Researcher: The target is the Fe-S protein maturation auxiliary factor PG_1777 from Porphyromonas gingivalis: MNNEFLQTEEDIVRMLRTVYDPEIPVNVYDLGLIYNVDVGADGFVTVTMTLTAPNCPAADFIIEDVRMKVESVKGVKGVKIDLTFEPEWNKDMMSEEAMLELGFL

The starting design is an 85-residue minibinder: SAAERRLERAEARYERAKEAFFRRYGEFEREFREEDDDDDDDDDYEAYRMEEYLARYEQDPELQRLFAAYRRAFRAYLRERGRLQ

Here is the predicted structure of the unmutated complex.
């Protein structure tokens, strides 16, 4: 893989760590809501993501914040958000550090 | 019951802390966005802006204080909810 694509993906993750879920005080990346980040050679990025529940009232806010943050990264020409609930999110998908900070461990 | 009232109070504190954090988060986002120089849109400027955003975000004392309060209120709410199960 081209090192530029790896740097772009790393920068996307850094920005995603500034996006928060209002139901659980953890950024969406450490919460495990981001299933995949695909950086295309044309600069178009697809983010495959989920929410903690399908009826989340903040869904539009979270998705729009993800889109804007990813669009701000150098080299990104466009962003597609692929919202999925397969697999369904569960708390075990969050990082160990996030679990410790919330008292789940 | 007294346990239900404690849970209701913990939930209310959690919701207020959440609202306070997201209000400041939105303000921070708007303030940073308003400083953007659209006329200087090259790759070096974009990289500089991202790094500045991240540095300001991590170092904003009000964001950090409000997030900590939000997380503490969440943990307190979870503890009260767990006592009723």
């Amino acid at each position: 893989m081209n090192n530029e694509f790896l740097q772009t993906e790393e920068d996307i993750v850094r920005m995603l760590r500034t996006v928060y879920d209002p139901e659980i005080p953890v950024n969406v990346y450490d919460l495990g809501l981001i299933y995949n980040v695909d950086v295309g050679a044309d600069g178009f990025v697809t983010v495959t993501m989920t929410l903690t529940a399908p009826n989340c009232p903040a869904a539009d806010f979270i998705i729009e914040d993800v889109r804007m943050k990813v669009e701000s990264v150098k080299g990104v020409k466009g962003v597609k958000i692929d919202l999925t609930f397969e697999p369904e999110w569960n708390k075990d998908m969050m990082s160990e550090e996030a679990m410790l900070e919330l008292g789940f461990l | 019951s007294a346990a239900e009232r404690r849970l209701e109070r913990a939930e209310a504190r959690y919701e207020r802390a959440k609202e306070a954090f997201f209000r400041r988060y939105g303000e921070f986002e708007r303030e940073f966005r308003e400083e953007d120089d659209d006329d200087d849109d090259d790759d070096d400027y974009e990289a500089y802006r991202m790094e500045e955003y991240l540095a300001r975000y991590e170092q904003d004392p009000e964001l950090q204080r409000l997030f900590a309060a939000y997380r503490r209120a969440f943990r307190a709410y979870l503890r009260e909810r767990g006592r009723l199960q």

How does it sit on the target?

Modeller: The structures and outcomes here are all computed predictions, not laboratory measurements. The binder uses three helices. Its first lays Phe21, Phe22 and Tyr25 against target Tyr20, in a loop running from Val19 to Val26. Its second brings Met50, Tyr53 and Leu54 onto the target helix carrying Arg14, Met15 and Thr18. Its third gathers Phe67, Tyr70, Arg71 and Phe74 around target Pro25, and also reaches target Glu101 and Leu102.

Researcher: What does Tyr25→Lys do in the binder's first helix?

Modeller: Predicted binding is about the same, so the starting design stays. Like tyrosine, lysine hydrogen-bonds to the backbone of target Thr18 and rests against Tyr20. It trades hydrogen bonds with target Asp65 and Lys69 for a salt bridge to Asp65, but puts its positive charge near Lys69. Attraction and repulsion may roughly cancel.

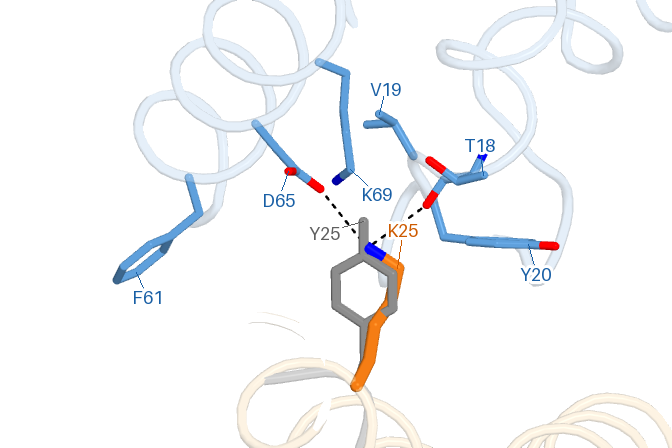
Tyr25→Lys, with the old side chain in gray, the new one in orange, and target residues including Thr18, Tyr20, Asp65 and Lys69 in blue. Dashes in these pictures mark polar contacts in a single prediction; the description keeps to bonds found in a majority of the models.

Researcher: And Phe67→Tyr, in the third helix?

Modeller: This mutant is a poorer predicted binder and is set aside. The ring still lies against target Tyr20 and Pro25, and its new hydroxyl hydrogen-bonds to the Pro25 backbone. Partly burying a polar group may cost more than that bond repays.

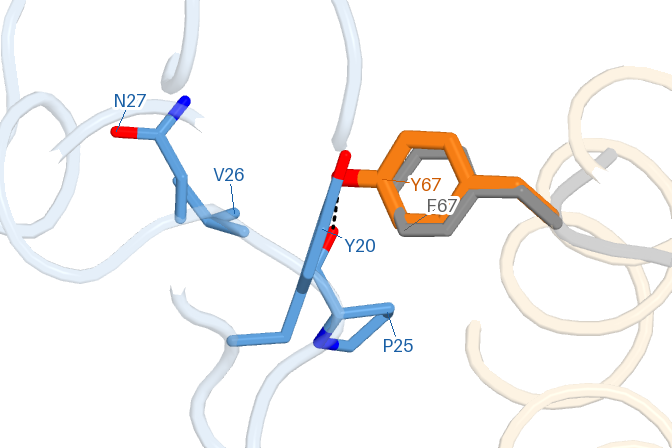
Phe67→Tyr beside target Tyr20, Pro25, Val26 and Asn27.

Researcher: What about Phe67→Leu?

Modeller: The edit is predicted to be harmless, but brings no gain and is not kept. Leucine holds on to target Tyr20 while losing Pro25, which suggests that a smaller nonpolar side chain is enough here.

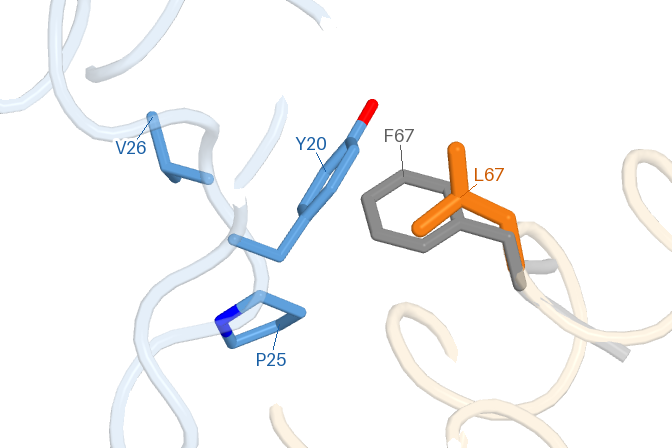
Phe67→Leu with target Tyr20, Pro25 and Val26.

Researcher: How does Tyr57→Trp fare in the second helix?

Modeller: Predicted binding is weaker, so tyrosine stays. Both residues lie against target Thr18 and Tyr20, but tryptophan lacks the hydrogen bond to Tyr20. Its larger ring may fit awkwardly where the target's helix gives way to the loop.

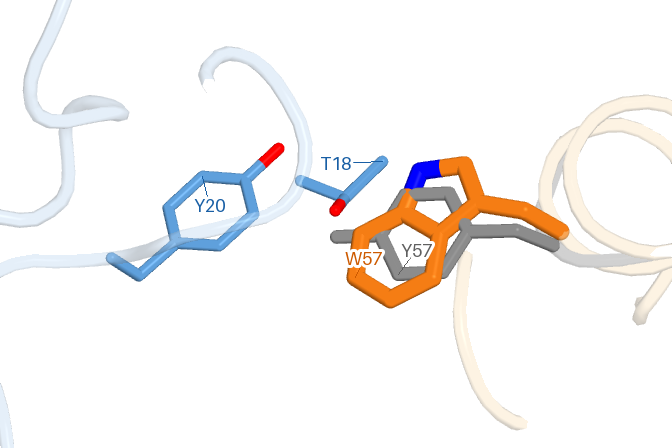
Tyr57→Trp next to target Thr18 and Tyr20.

Researcher: What happens with Arg71→Tyr, in the third helix?

Modeller: It is predicted to be harmful and is dropped. Arginine touches target Pro25, hydrogen-bonds to its backbone and forms a salt bridge with Glu101. Tyrosine gives these up and bonds to the backbones of target Glu101 and Leu102. A rigid ring that leaves Pro25 may suit this spot poorly.

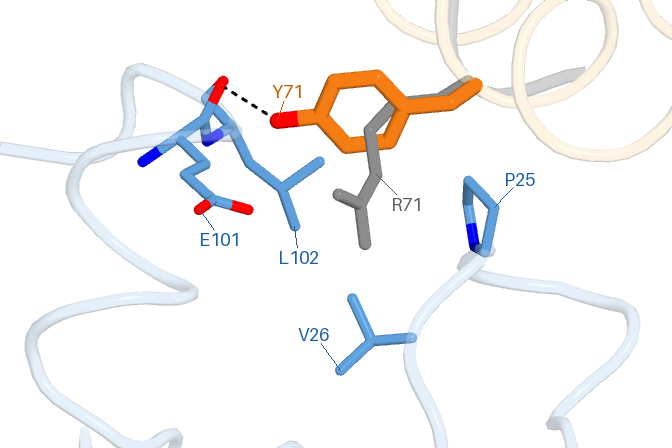
Arg71→Tyr among target Pro25, Val26, Glu101 and Leu102.

Researcher: And Arg75→Trp, a turn further along?

Modeller: Predicted binding is far weaker, and the starting design stands. Tryptophan still touches target Leu102 but loses arginine's hydrogen bond to the Glu101 backbone. Distant contacts shift too, with binder Tyr48 meeting target Met68 and Lys69. The lost bond, or bulk that alters the binder's seating, could be responsible.

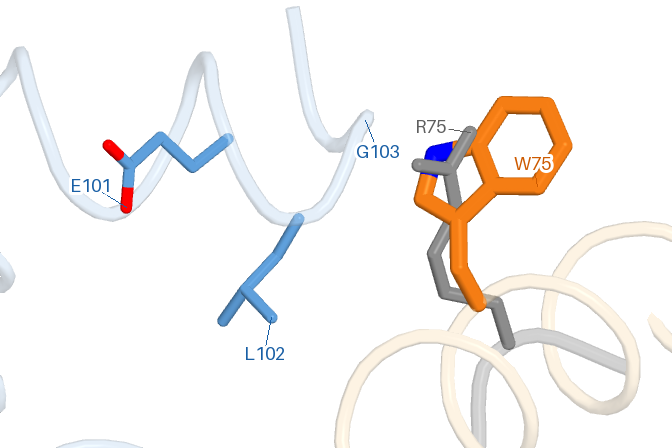
Arg75→Trp near target Glu101, Leu102 and Gly103.

Researcher: What does Tyr57→Leu do?

Modeller: Predicted binding is slightly stronger, making this mutant the best design so far. Leucine keeps the contact with target Thr18 and lets go of Tyr20, while binder Lys18 gains a hydrogen bond to the backbone of target Pro22. Taken with the tryptophan result, this suggests that compactness matters more here than bonding to Tyr20.

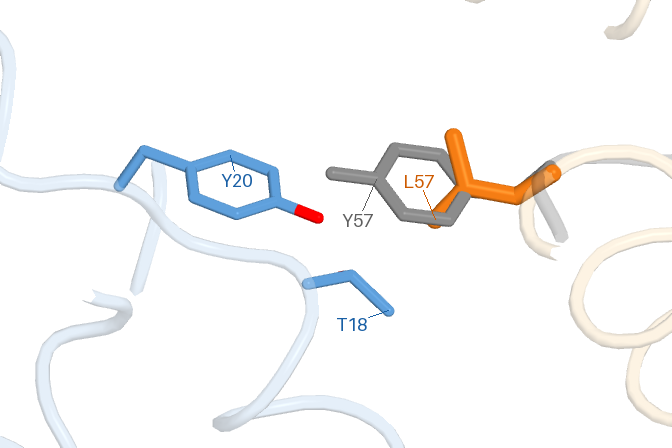
Tyr57→Leu beside target Thr18 and Tyr20.

Researcher: With Leu57 in place, what about Glu46→Val in the second helix?

Modeller: It is predicted to be neutral and is not adopted. Glutamate only grazes target Lys74, and valine merely brushes Ser72, Val73 and Lys74. Binder Ala47 and Met50 pick up contacts on that patch, but the position seems too peripheral to matter much.

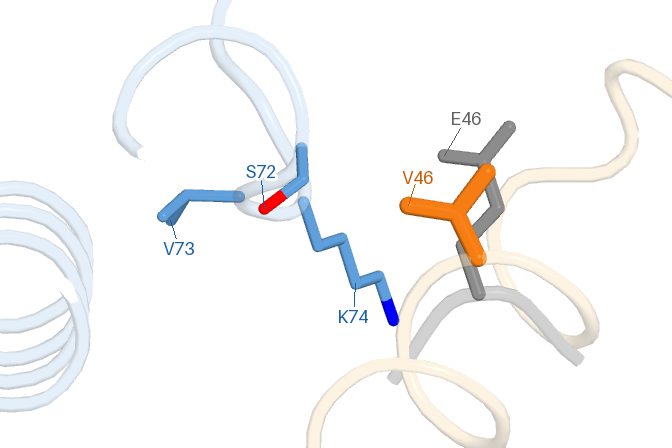
Glu46→Val with target Ser72, Val73 and Lys74.

Researcher: And Glu52→Leu, in the same helix?

Modeller: This mutant is a better predicted binder and becomes the best design so far. Neither side chain makes lasting contact with the target, so the contacts do not explain the gain. Leucine favors helices and removes a charge from a very acidic stretch, which might steady the binder's own fold.

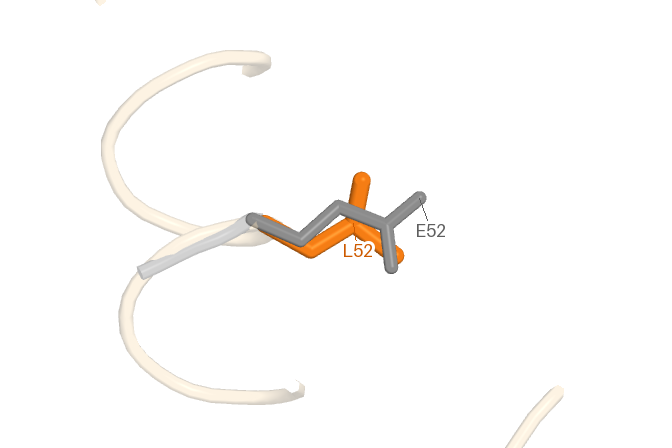
Glu52→Leu, with no target residue close enough to be drawn.

Researcher: On top of Leu52 and Leu57, how does Tyr70→Trp fare in the third helix?

Modeller: It is predicted to be slightly helpful and is carried forward. Tyrosine touches target Pro25 and hydrogen-bonds to the Pro22 backbone. Tryptophan loses that bond, as does binder Lys18, but spreads across target Pro22, Ile24 and Pro25. Broader cover of this nonpolar part of the loop probably outweighs the loss.

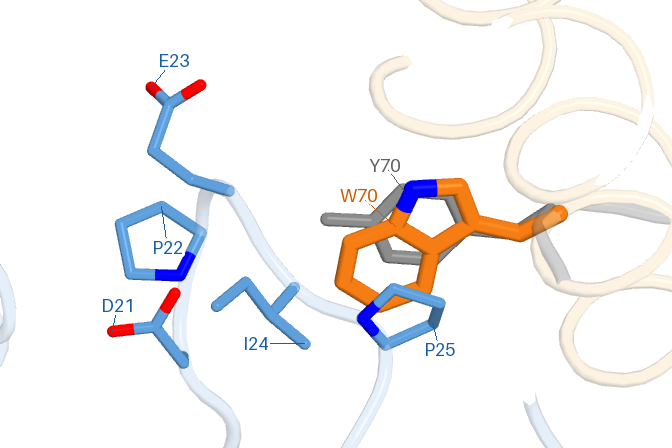
Tyr70→Trp alongside target residues Asp21 through Pro25.

Researcher: What does Tyr25→Lys do in this new background?

Modeller: Predicted binding is level with the best design so far, so Tyr25 remains. Lysine again keeps the backbone bond to target Thr18 and the contact with Tyr20. It sits near target Lys69, this time without a salt bridge to Asp65, so that bridge seems unnecessary for tolerating the edit.

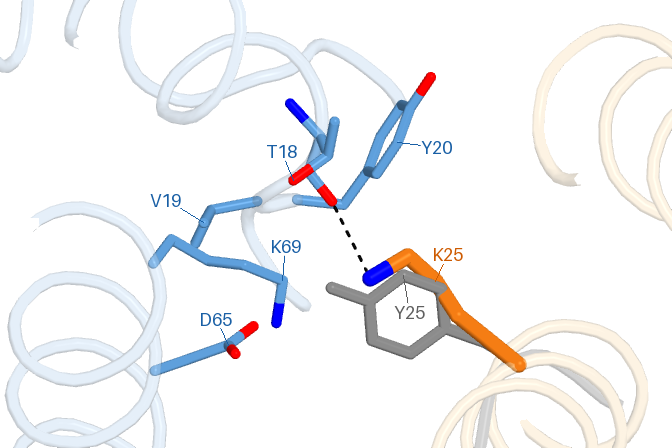
Tyr25→Lys amid target Thr18, Tyr20, Asp65 and Lys69.

Researcher: What about Arg71→Val?

Modeller: The edit is predicted to be harmless, though it is not kept. Valine loses the salt bridge to target Glu101 and the backbone bond to Pro25, yet still touches Pro25 and Leu102. Since tyrosine loses Pro25 and fares worse, nonpolar contact there may matter more than charge, although the backgrounds differ.

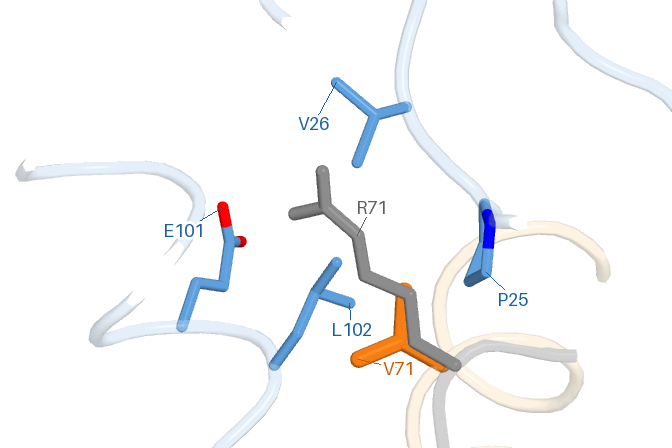
Arg71→Val near target Pro25, Val26, Glu101 and Leu102.

Researcher: And Glu51→Trp, in the second helix?

Modeller: Predicted binding hardly moves, and glutamate stays. It forms a salt bridge with target Arg14 but also lies near the negative Asp11. Tryptophan removes both the attraction and the repulsion and leans on Arg14 instead, apparently an even trade.

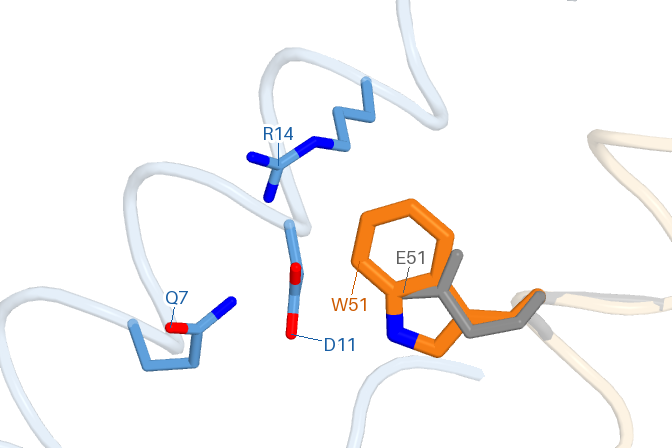
Glu51→Trp with target Gln7, Asp11 and Arg14.

Researcher: How does Phe67→Ile compare?

Modeller: This mutant is a comparable predicted binder and is not taken forward. Isoleucine touches target Tyr20 and Pro25, as phenylalanine does. That supports the idea that this position needs a hydrophobic surface, aromatic or otherwise.

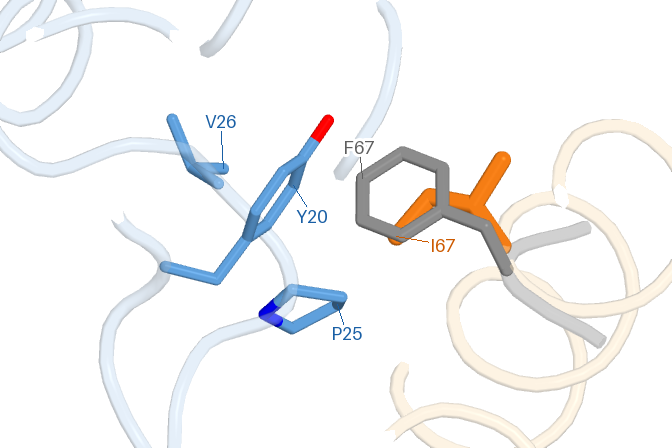
Phe67→Ile next to target Tyr20, Pro25 and Val26.

Researcher: What happens with Tyr25→Arg?

Modeller: Predicted binding is essentially unchanged, so tyrosine is retained. Arginine gives up the contact with target Tyr20 and the hydrogen bonds to Asp65 and Lys69, and brings a like charge near Lys69. It still bonds to the backbone of target Thr18, as tyrosine and lysine do, which may be why they are interchangeable.

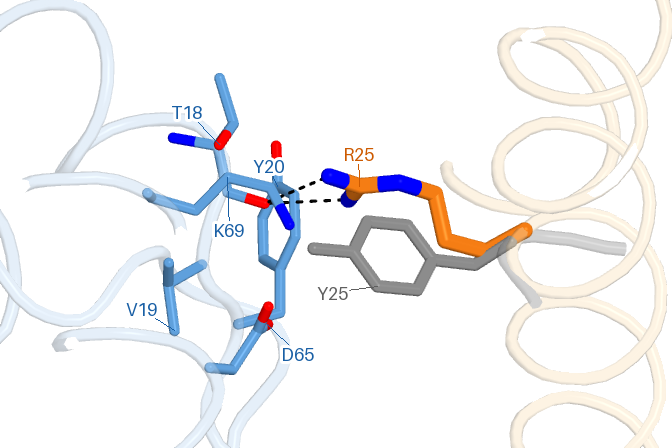
Tyr25→Arg among target Thr18, Tyr20, Asp65 and Lys69.

Researcher: And Phe74→Leu, in the third helix?

Modeller: It is predicted to be harmless, with no advantage to carry forward. Phenylalanine spans target Ile24, Pro25 and Leu102, whereas leucine reaches only Pro25. The binder's Trp70 still covers Ile24, and its Arg71 and Arg75 still cover Leu102, which may cushion the loss.

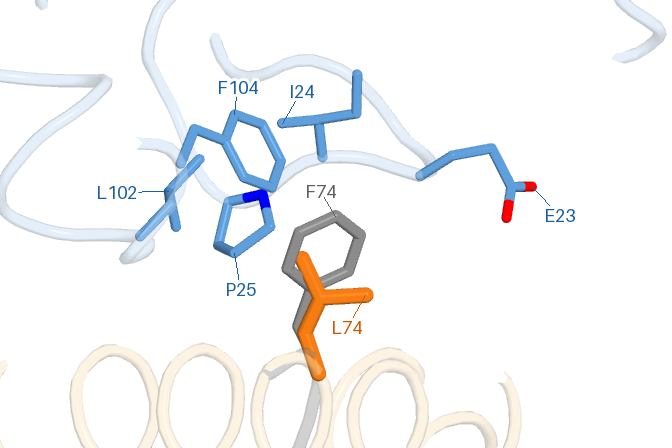
Phe74→Leu with target residues including Ile24, Pro25 and Leu102.

Researcher: What does Phe67→Leu do now that Trp70 is nearby?

Modeller: Again predicted binding is about the same, and Phe67 stays. Leucine keeps target Tyr20 and loses Pro25, just as it does in the starting design. Other side chains of the third helix surround that proline and may make the contact dispensable.

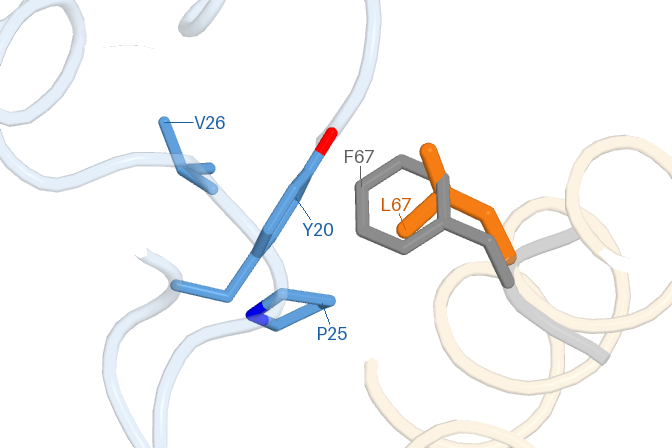
Phe67→Leu beside target Tyr20, Pro25 and Val26.

Researcher: What about Phe22→Val, in the first helix?

Modeller: The mutant is neither a better nor a poorer predicted binder, and it is left aside. Phenylalanine rests on target Tyr20 and Pro22, while the shorter valine has no consistent contact with the target. The ring apparently adds little, perhaps because other binder residues already cover both.

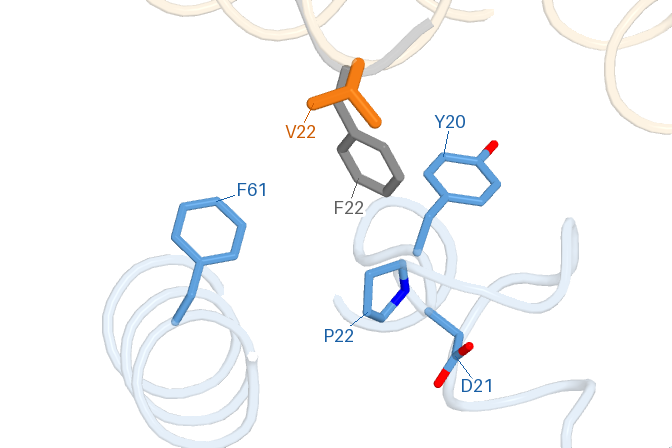
Phe22→Val with target Tyr20, Asp21, Pro22 and Phe61.

Researcher: And Asp43→His, in the second helix?

Modeller: It is predicted to be neutral, so aspartate remains. Either side chain lies against target Lys74, suggesting that a negative charge is not required there. Binder Lys18 regains its bond to the backbone of target Pro22, without evident benefit.

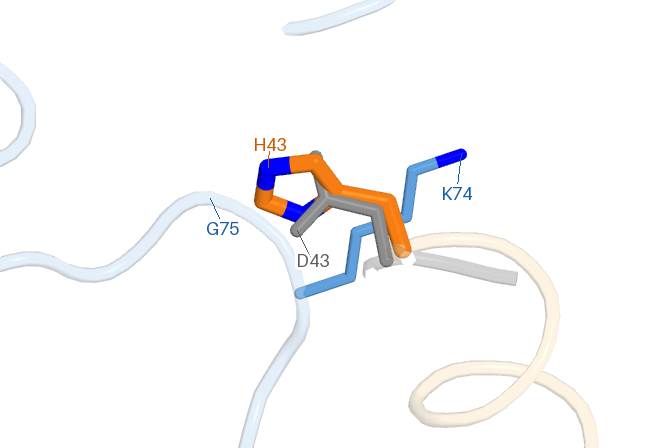
Asp43→His near target Lys74 and Gly75.

Researcher: Which design is best overall?

Modeller: The one combining Glu52→Leu, Tyr57→Leu and Tyr70→Trp. It is a far better predicted binder than the starting design, and its interface is modelled with confidence.

Its sequence is: SAAERRLERAEARYERAKEAFFRRYGEFEREFREEDDDDDDDDDYEAYRMELYLARLEQDPELQRLFAAWRRAFRAYLRERGRLQ

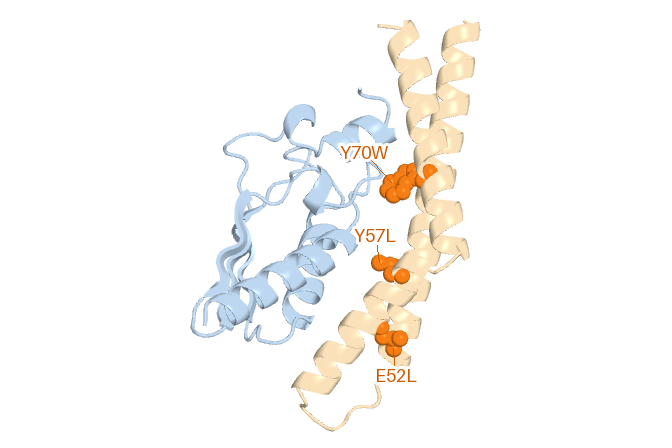
The whole final complex, with the target in pale blue, the binder in pale orange, and binder Leu52, Leu57 and Trp70 as orange spheres.

Researcher: So what does this target want from a binder?

Modeller: The predictions favor nonpolar cover over the target loop from Tyr20 to Pro25, flanked by contacts with target Met15, Thr18, Glu101 and Leu102. On the binder, they slightly prefer a broad tryptophan at 70 and a compact leucine at 57, and they favor leucine at 52, away from the interface. Position 67 suits phenylalanine, leucine or isoleucine, and 71 accepts arginine or valine, both touching target Pro25. Position 25 accepts tyrosine, lysine or arginine, each bonding to the backbone of target Thr18. Binder Arg75, bonded to the backbone of target Glu101, appears worth keeping.

Binder positions 22, 43, 46, 51 and 74 each tolerate the single edit described, though combinations are untested. Binder Phe21, Met50, Tyr53 and Leu54 also line the interface, but no mutant probes them. The predictions argue against adding a hydroxyl to the ring at 67, against tryptophan at 57 or tyrosine at 71, and most strongly against tryptophan at 75.